User: A tryptophan on one of the target's strands offers a broad aromatic face and a hydrogen-bonding ring nitrogen. How does a helical, 80-residue minibinder meet it? The target is the B3 domain-containing protein At1g16640-like from Chenopodium quinoa, or possibly one domain of it.

Target: MPEEGQTWFTVMINYEKQYELFVPERISKLFRRSREDVRVYRGDSTRIYQFKWNKIRDKSGIEIYFKEGWYDFVKDNSIEAGDILDLLYMGDGAFKVLIWRDGKDITSEFIEISSDSSVETEPKDNDAEREKAELNYTRHSR

Starting binder: MSLLERFRRELEEALPFSRNPRQTYHQLAMKYLRELERELREAGLDPREVIDKAADEFLEEMFEVFQEVAREALRRRRRR

A model of the two together, with the target as the first chain:
Amino acid sequence: MPEEGQTWFTVMINYEKQYELFVPERISKLFRRSREDVRVYRGDSTRIYQFKWNKIRDKSGIEIYFKEGWYDFVKDNSIEAGDILDLLYMGDGAFKVLIWRDGKDITSEFIEISSDSSVETEPKDNDAEREKAELNYTRHSR
Amino acid sequence: MSLLERFRRELEEALPFSRNPRQTYHQLAMKYLRELERELREAGLDPREVIDKAADEFLEEMFEVFQEVAREALRRRRRR
Repeated sequence: MPEEGQTWFTVMINYEKQYELFVPERISKLFRRSREDVRVYRGDSTRIYQFKWNKIRDKSGIEIYFKEGWYDFVKDNSIEAGDILDLLYMGDGAFKVLIWRDGKDITSEFIEISSDSSVETEPKDNDAEREKAELNYTRHSR
Repeated sequence: MSLLERFRRELEEALPFSRNPRQTYHQLAMKYLRELERELREAGLDPREVIDKAADEFLEEMFEVFQEVAREALRRRRRR
């Protein structure tokens, strides 16, 4: 988009898209000739998932998609079939992802998980992280 | 009137006054995705593959409509 704001696309997650996500050509052309990888993150999270994108050639042309690494992002962020994602291309191979469930922005919400390991033996928590996910996406300026 | 036309009309009515256009879009998009699924099931087209493919195509159409309507709504806001 030559003038205005972010370039983004939206996708409804089903079982197959938890493992592979195709990127529309209008988006993939912005990075596929200058980068071998993408970086994906949820909302304003500082955790970055970096992985190589994939290419398939067939009779209908070339398609770009995410596979290895994408599944890790999906699982770590509890993205489920039926969710709708906005993938906002931020430039330089970076995608900010907003997550919508039942029409509600859940990007910053996770189900808290008890670490049912007892006090003594378990130093870990599950990945119920709190993040501010409010991206008001009229290009929140500042 | 088609589902897409109904979606467009509701969106056109809501967006000029929305404080969060993306939220408004997603609420309406989910509403109409549920209606699409209901219509497909009532027509006997309920294998998951069929519903998923139709939903993907419909979501793309609704996204394009959202882009068009959002530009127009911003223009109308400036005329108040």

Reply: All structures and binding effects here are computed, not measured. That tryptophan is target W100, met by R22, Q23 and H26 of binder helix 2. From helix 3, binder L59, F63 and F66 cover a strand running through target W8 to M12. Each candidate mutates the parent, the best design so far. Mutated residues are always the binder's, and the partners they touch are the target's.

User: R48 rests on target Y15, and D56 forms a salt bridge with K17. How does R48A with D56L alter recognition?

Reply: Predicted recognition worsens. A48 has no steady partner, and L56 lies against M12. That nonpolar contact may not repay the lost salt bridge and Y15 contact.

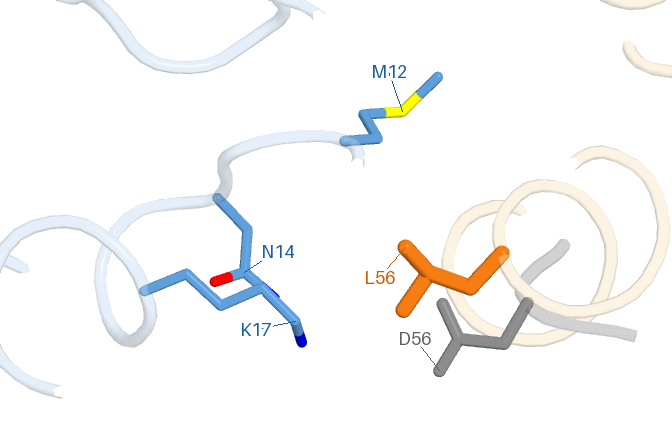
D56L near target M12, N14 and K17, with the old side chain gray, the new one orange and target residues blue. Throughout, dashed lines are the polar contacts of just the one model drawn; a bond that most other predictions lack is treated as absent in the text.

User: L33 grazes target M12 and I84, while L59 sits against T10, V11, M12 and I84. Does L33A with L59F retain, exceed or fall short of the parent's binding?

Reply: It falls far short in the prediction. A33 loses touch, and F59 keeps only M12 and I84. Either a gap at 33 or an awkward ring at 59 could be responsible.

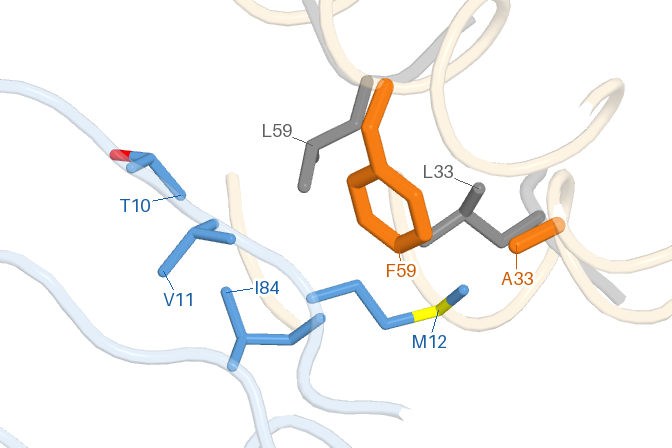
L59F and L33A near target T10, V11, M12 and I84.

User: Y25 brushes target T10, and A55 just reaches M12. Does Y25F with A55L sacrifice binding strength?

Reply: No, predicted strength improves, and this candidate becomes the parent. F25 makes no steady contact, while L55 settles against M12. Leucine plausibly buries more of that greasy methionine, though removing the tyrosine hydroxyl may also contribute.

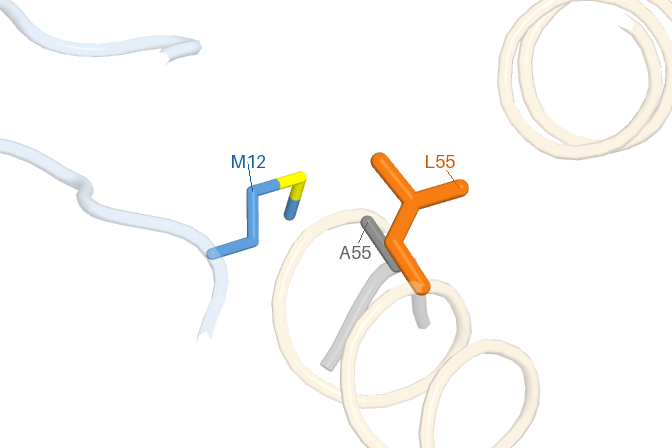
A55L beside target M12.

User: Q23 lies on target W100, and Q27 on G103. Say what Q23M with Q27N does to the interaction.

Reply: It loosens the modelled interaction greatly. M23 stays on W100, but the shorter N27 hardly reaches G103. Binder R34 trades its salt bridge with D102 for a backbone hydrogen bond, and R22 leaves W100, suggesting a wider disturbance along helix 2.

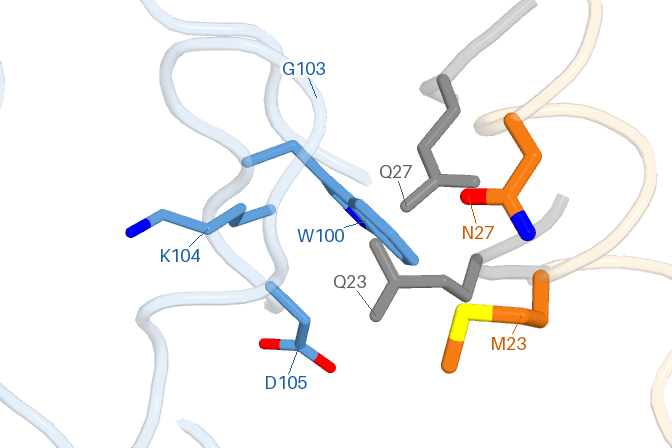
Q23M and Q27N near target W100, G103, K104 and D105.

User: R48 has no steady partner in this parent, and L59 still spans target T10 to M12 and I84. How does R48K with L59I change recognition?

Reply: Recognition is predicted to worsen. K48 skims Y15, and I59 holds only T10. Isoleucine branches closer to the backbone than leucine, which probably fits this patch less well.

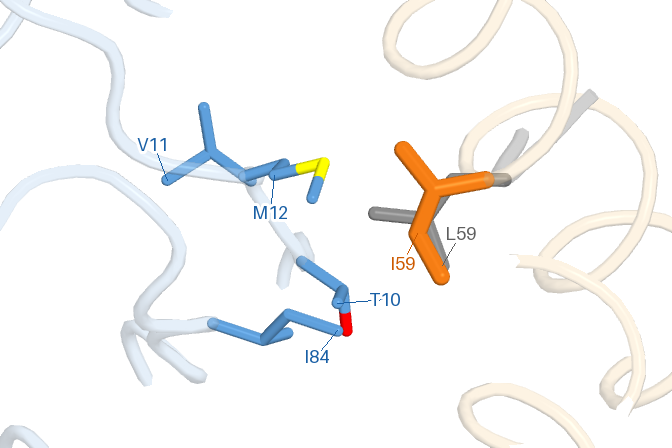
L59I near target T10, V11, M12 and I84.

User: R71 only grazes target E4. Does R71H, paired with L59I on that same patch, retain, exceed or fall short of the parent?

Reply: Its computed binding falls short. H71 has no steady contact, and I59 reaches T10 and M12 but misses V11 and I84. Both isoleucine candidates cover less of the patch, pointing to shape as the problem.

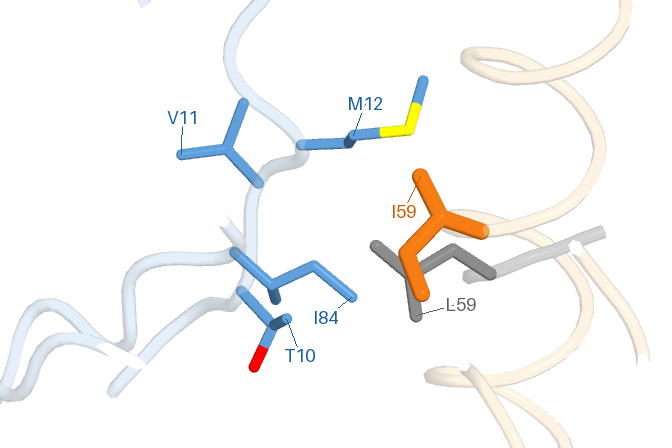
L59I against target T10, V11, M12 and I84.

User: F63 rests on target G5, W8 and T10. Does F63Y, with R48K at the unpartnered position 48, sacrifice strength?

Reply: Yes, predicted strength is sacrificed. Y63 keeps W8 and T10 and hydrogen-bonds to the W8 backbone, but loses G5, while K48 brushes Y15. Burying a hydroxyl may cost more than its bond returns, although R48K could share the blame.

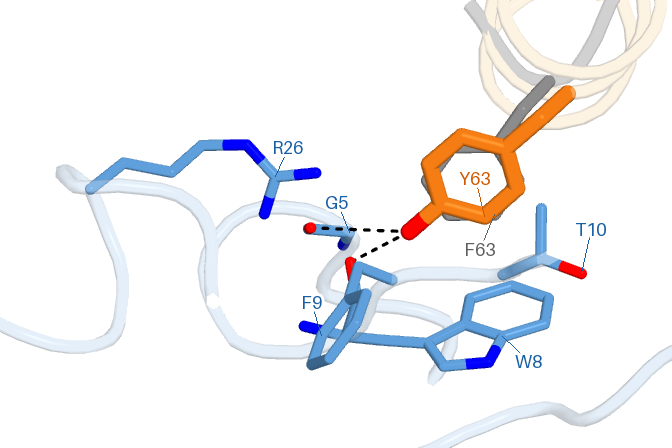
F63Y near target G5, W8, F9, T10 and R26.

User: L33 lightly touches target M12 and I84, and L55 leans on M12. What does L33N with L55F do to the interaction?

Reply: It loosens it in the model. Both positions keep their partners, so contacts alone don't explain this. A polar asparagine may suit these nonpolar neighbours poorly, or the phenyl ring may crowd M12.

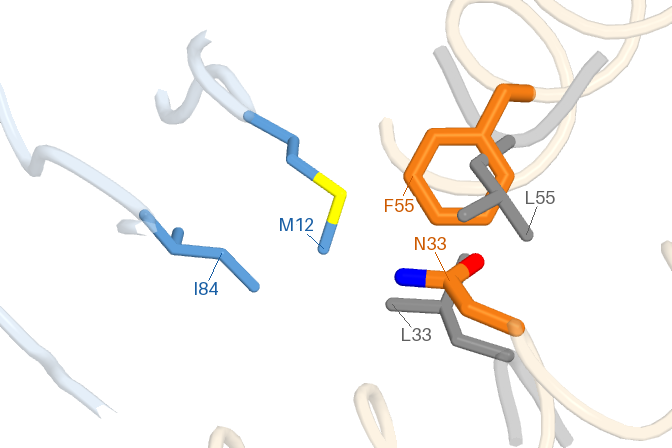
L33N and L55F near target M12 and I84.

User: L59 covers the patch around target M12, and F63 touches G5, W8 and T10. How does L59A with F63M alter recognition?

Reply: Predicted recognition worsens sharply, and the binder shifts position. M63 lies along W8, F9 and T10, but A59 scarcely reaches T10. Alanine probably leaves a hollow where leucine was buried.

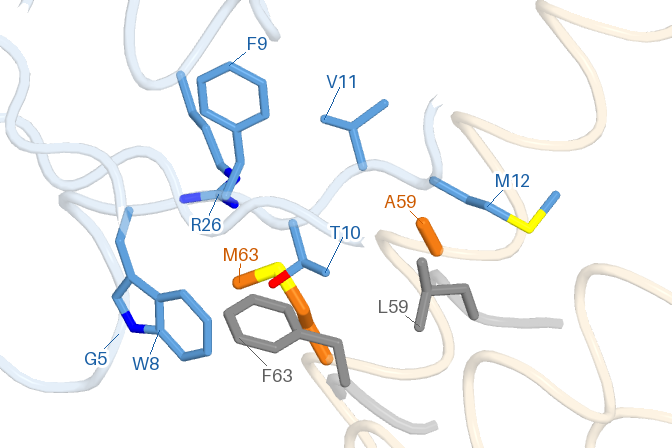
F63M and L59A near target W8, F9, T10, V11 and M12.

User: R22 lies across target W8, L98 and W100, and D56 pairs with K17. Does R22M with D56E retain, exceed or fall short of the parent's binding?

Reply: It roughly retains it in the prediction, and the parent stays. M22 contacts W8, D86, L88 and L98. E56 keeps the salt bridge, touches M12 and hydrogen-bonds to N14. Methionine may stand in for arginine's nonpolar stem while glutamate preserves the charge.

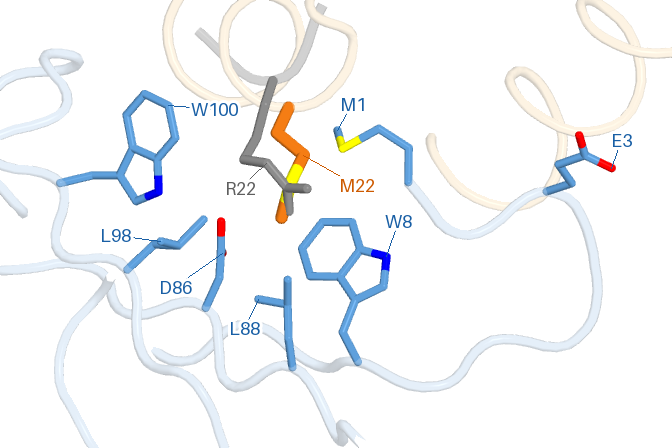
R22M near target W8, D86, L88, L98 and W100.

User: D52 hydrogen-bonds to target N14, and L59 touches T10, V11, M12 and I84. Does D52E with L59F sacrifice strength?

Reply: No, predicted strength is preserved, though the parent stays. E52 lets go of N14, while F59 keeps all of leucine's partners. The ring can apparently fit, so its earlier setback may reflect L33A or the different parent.

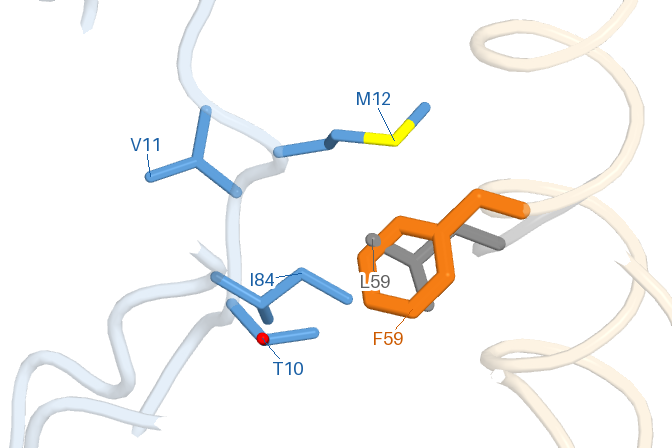
L59F beside target T10, V11, M12 and I84.

User: Q23 rests on target W100, and F66 on W8. Say what Q23S with F66M does to the interaction.

Reply: Nothing notable; the modelled interaction holds, and neither mutation is kept. S23 still touches W100, while M66 has no steady partner. The F66 contact with W8 therefore looks dispensable here.

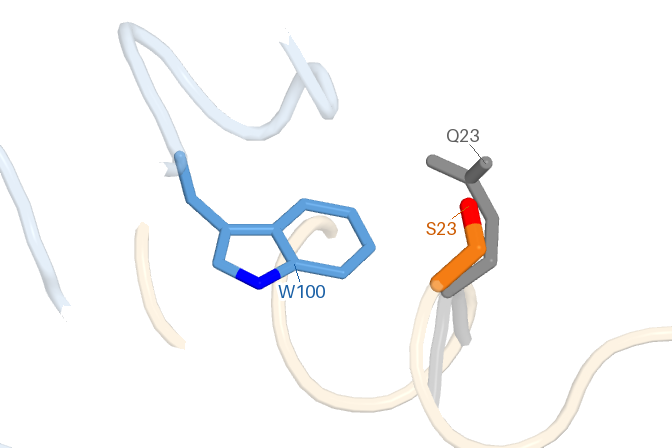
Q23S beside target W100, with the old binder laid onto the new pose.

User: Both R22 and F63 touch target W8, with R22 also on L98 and W100, and F63 on G5 and T10. How does R22F with F63N alter recognition?

Reply: Predicted recognition is essentially unchanged, so the parent stays. F22 meets W8, W100 and Y137, N63 hydrogen-bonds to T10, and binder Q67 comes against W8. These contacts may offset the loss of the ring at 63.

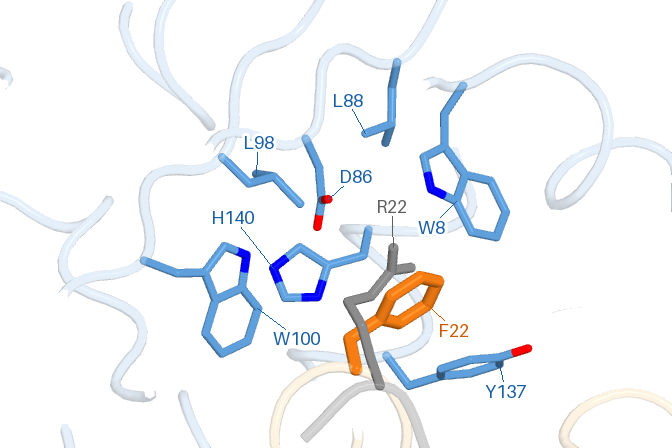
R22F near target W8, L98, W100 and Y137.

User: R22 spans target W8, L98 and W100, and D56 bridges to K17. Does R22Y with D56Y retain, exceed or fall short of the parent?

Reply: It is predicted to fall far short. Y22 keeps only W8, and Y56 lies against V11 and K17 without a salt bridge. Both candidates that remove this acid fare worse, suggesting the charge matters, though reduced coverage at 22 may also hurt.

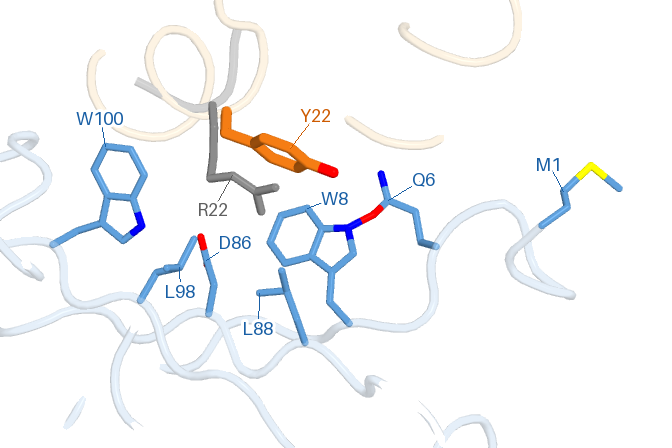
R22Y near target W8, D86, L88, L98 and W100.

User: L59 fills the patch around target M12, and F66 lies on W8. Does L59A with F66K sacrifice strength?

Reply: Yes, computed strength drops, and the binder shifts. K66 gains a salt bridge with D86, but A59 keeps only M12, and binder F63 leaves W8. The new charge pair seemingly cannot replace the lost packing.

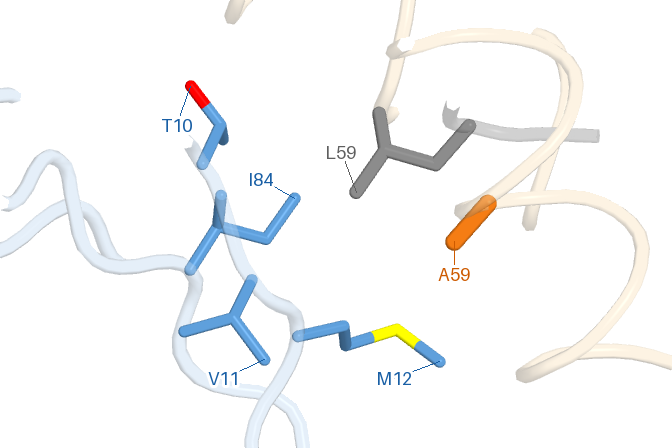
L59A near target T10, V11, M12 and I84.

User: H26 sits against target I84 and W100 and hydrogen-bonds to D86 and W100. What does H26F do alongside R22F, which replaces the arginine on W8, L98 and W100?

Reply: It loosens the predicted interaction severely, leaving no reliable placement from which to read contacts. R22F was tolerated with F63N, so suspicion falls on H26F, whose ring cannot make histidine's hydrogen bonds.

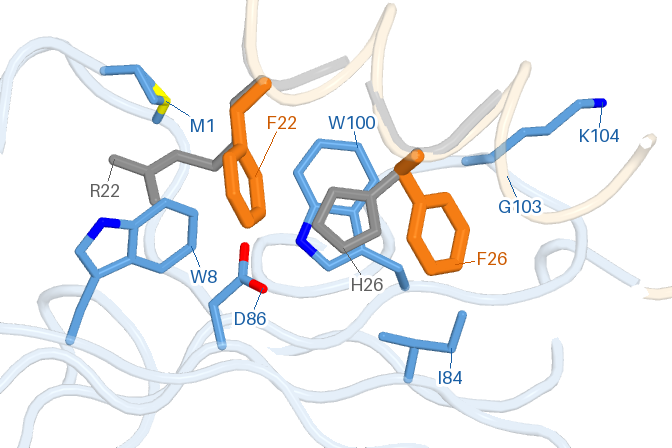
H26F and R22F near target W8, I84, D86 and W100, with the variant laid onto the parent's pose.

User: H26 bonds to target D86 and W100, and M30 rests on I84 and D102. How does H26Y with M30F alter recognition?

Reply: Modelled recognition worsens, and the binder moves. Y26 touches I84, D86 and W100 but hydrogen-bonds to T10 instead. F30 spreads over I84 and W100 through G103. Broader contact apparently does not replace histidine's particular bonds.

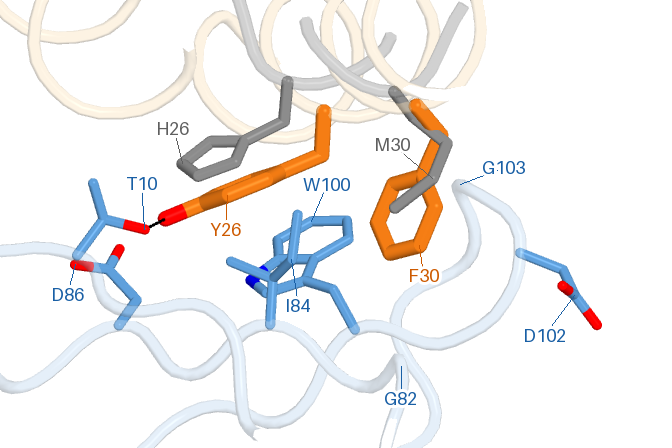
H26Y and M30F near target T10, I84, D86, W100, D102 and G103.

User: L55 and L59 both press on target M12, with L59 also reaching T10, V11 and I84. Does L55M with L59A retain, exceed or fall short of the parent?

Reply: Predicted binding falls far short. M55 stays on M12, which A59 only skims. Every candidate with alanine at 59 loses ground, suggesting that this position needs bulk.

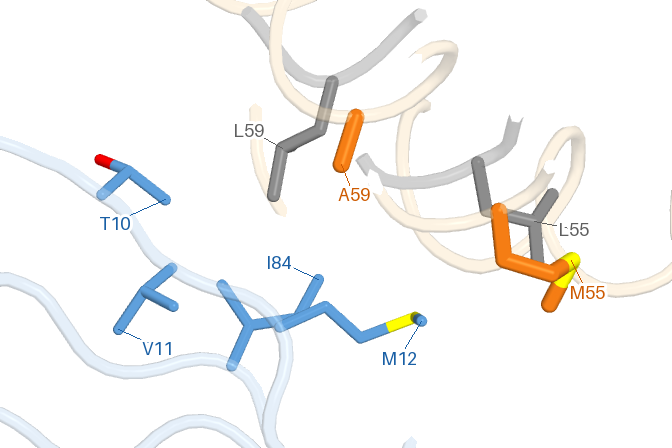
L59A and L55M near target T10, V11, M12 and I84.

User: A29 has no steady partner, and M30 lies against target I84 and D102. Does A29V with M30D sacrifice strength?

Reply: No, predicted strength improves, and both mutations carry forward. V29 lightly touches I84, while D30 sits against D102 and G103. The contacts don't explain the gain, since D30 and D102 should repel. Valine may add a little packing, but neither mutation is tested alone.

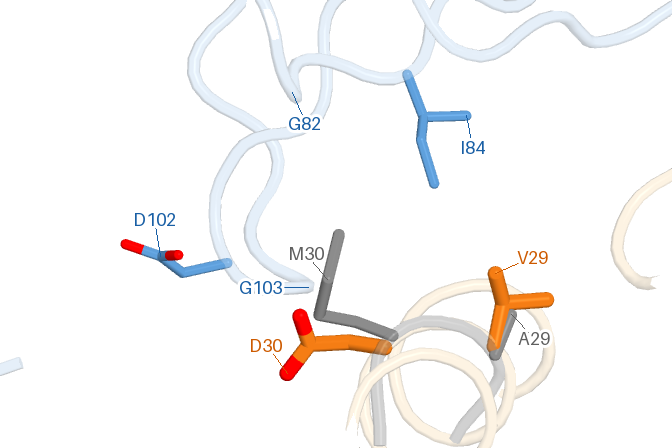
M30D and A29V near target G82, I84, D102 and G103.

User: Which design is best overall?

Reply: That candidate, carrying Y25F, A29V, M30D and A55L. It is predicted to bind far better than the start, with a confidently modelled interface in which binder F25 also rests on target W8 and T10.

Final binder: MSLLERFRRELEEALPFSRNPRQTFHQLVDKYLRELERELREAGLDPREVIDKALDEFLEEMFEVFQEVAREALRRRRRR

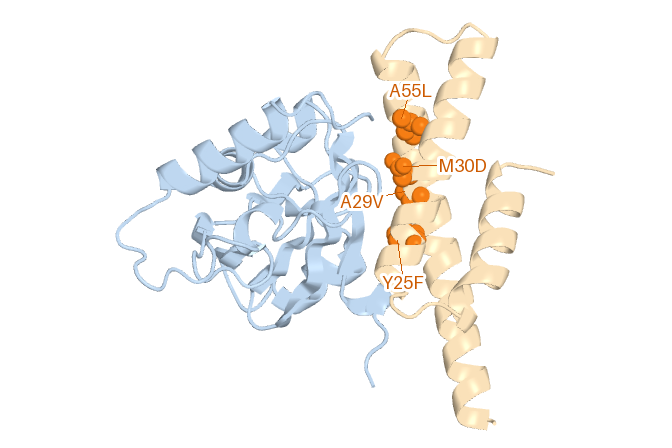
The final complex, with the target pale blue, the binder pale orange and side chains that differ from the start as orange spheres.

User: What does this target want from a binder?

Reply: The predictions favor histidine at binder 26, hydrogen-bonded to target D86 and W100, and substantial nonpolar side chains around target M12: leucine at 55, and leucine or sometimes phenylalanine at 59. They also favor an acid at 56 facing target K17, and the best design keeps binder R34 paired with target D102. Valine at 29 and aspartate at 30 are favored as a pair.

Around target W8 there is more freedom. The best design uses arginine at 22 and phenylalanine at 25, 63 and 66, but some paired substitutions at 22, 63 and 66 are tolerated.

The predictions argue against alanine or isoleucine at 59, phenylalanine or tyrosine at 26, an uncharged residue at 56, alanine or asparagine at 33, and Q23M with Q27N. Because every mutation comes paired with another, each single-position preference remains an inference.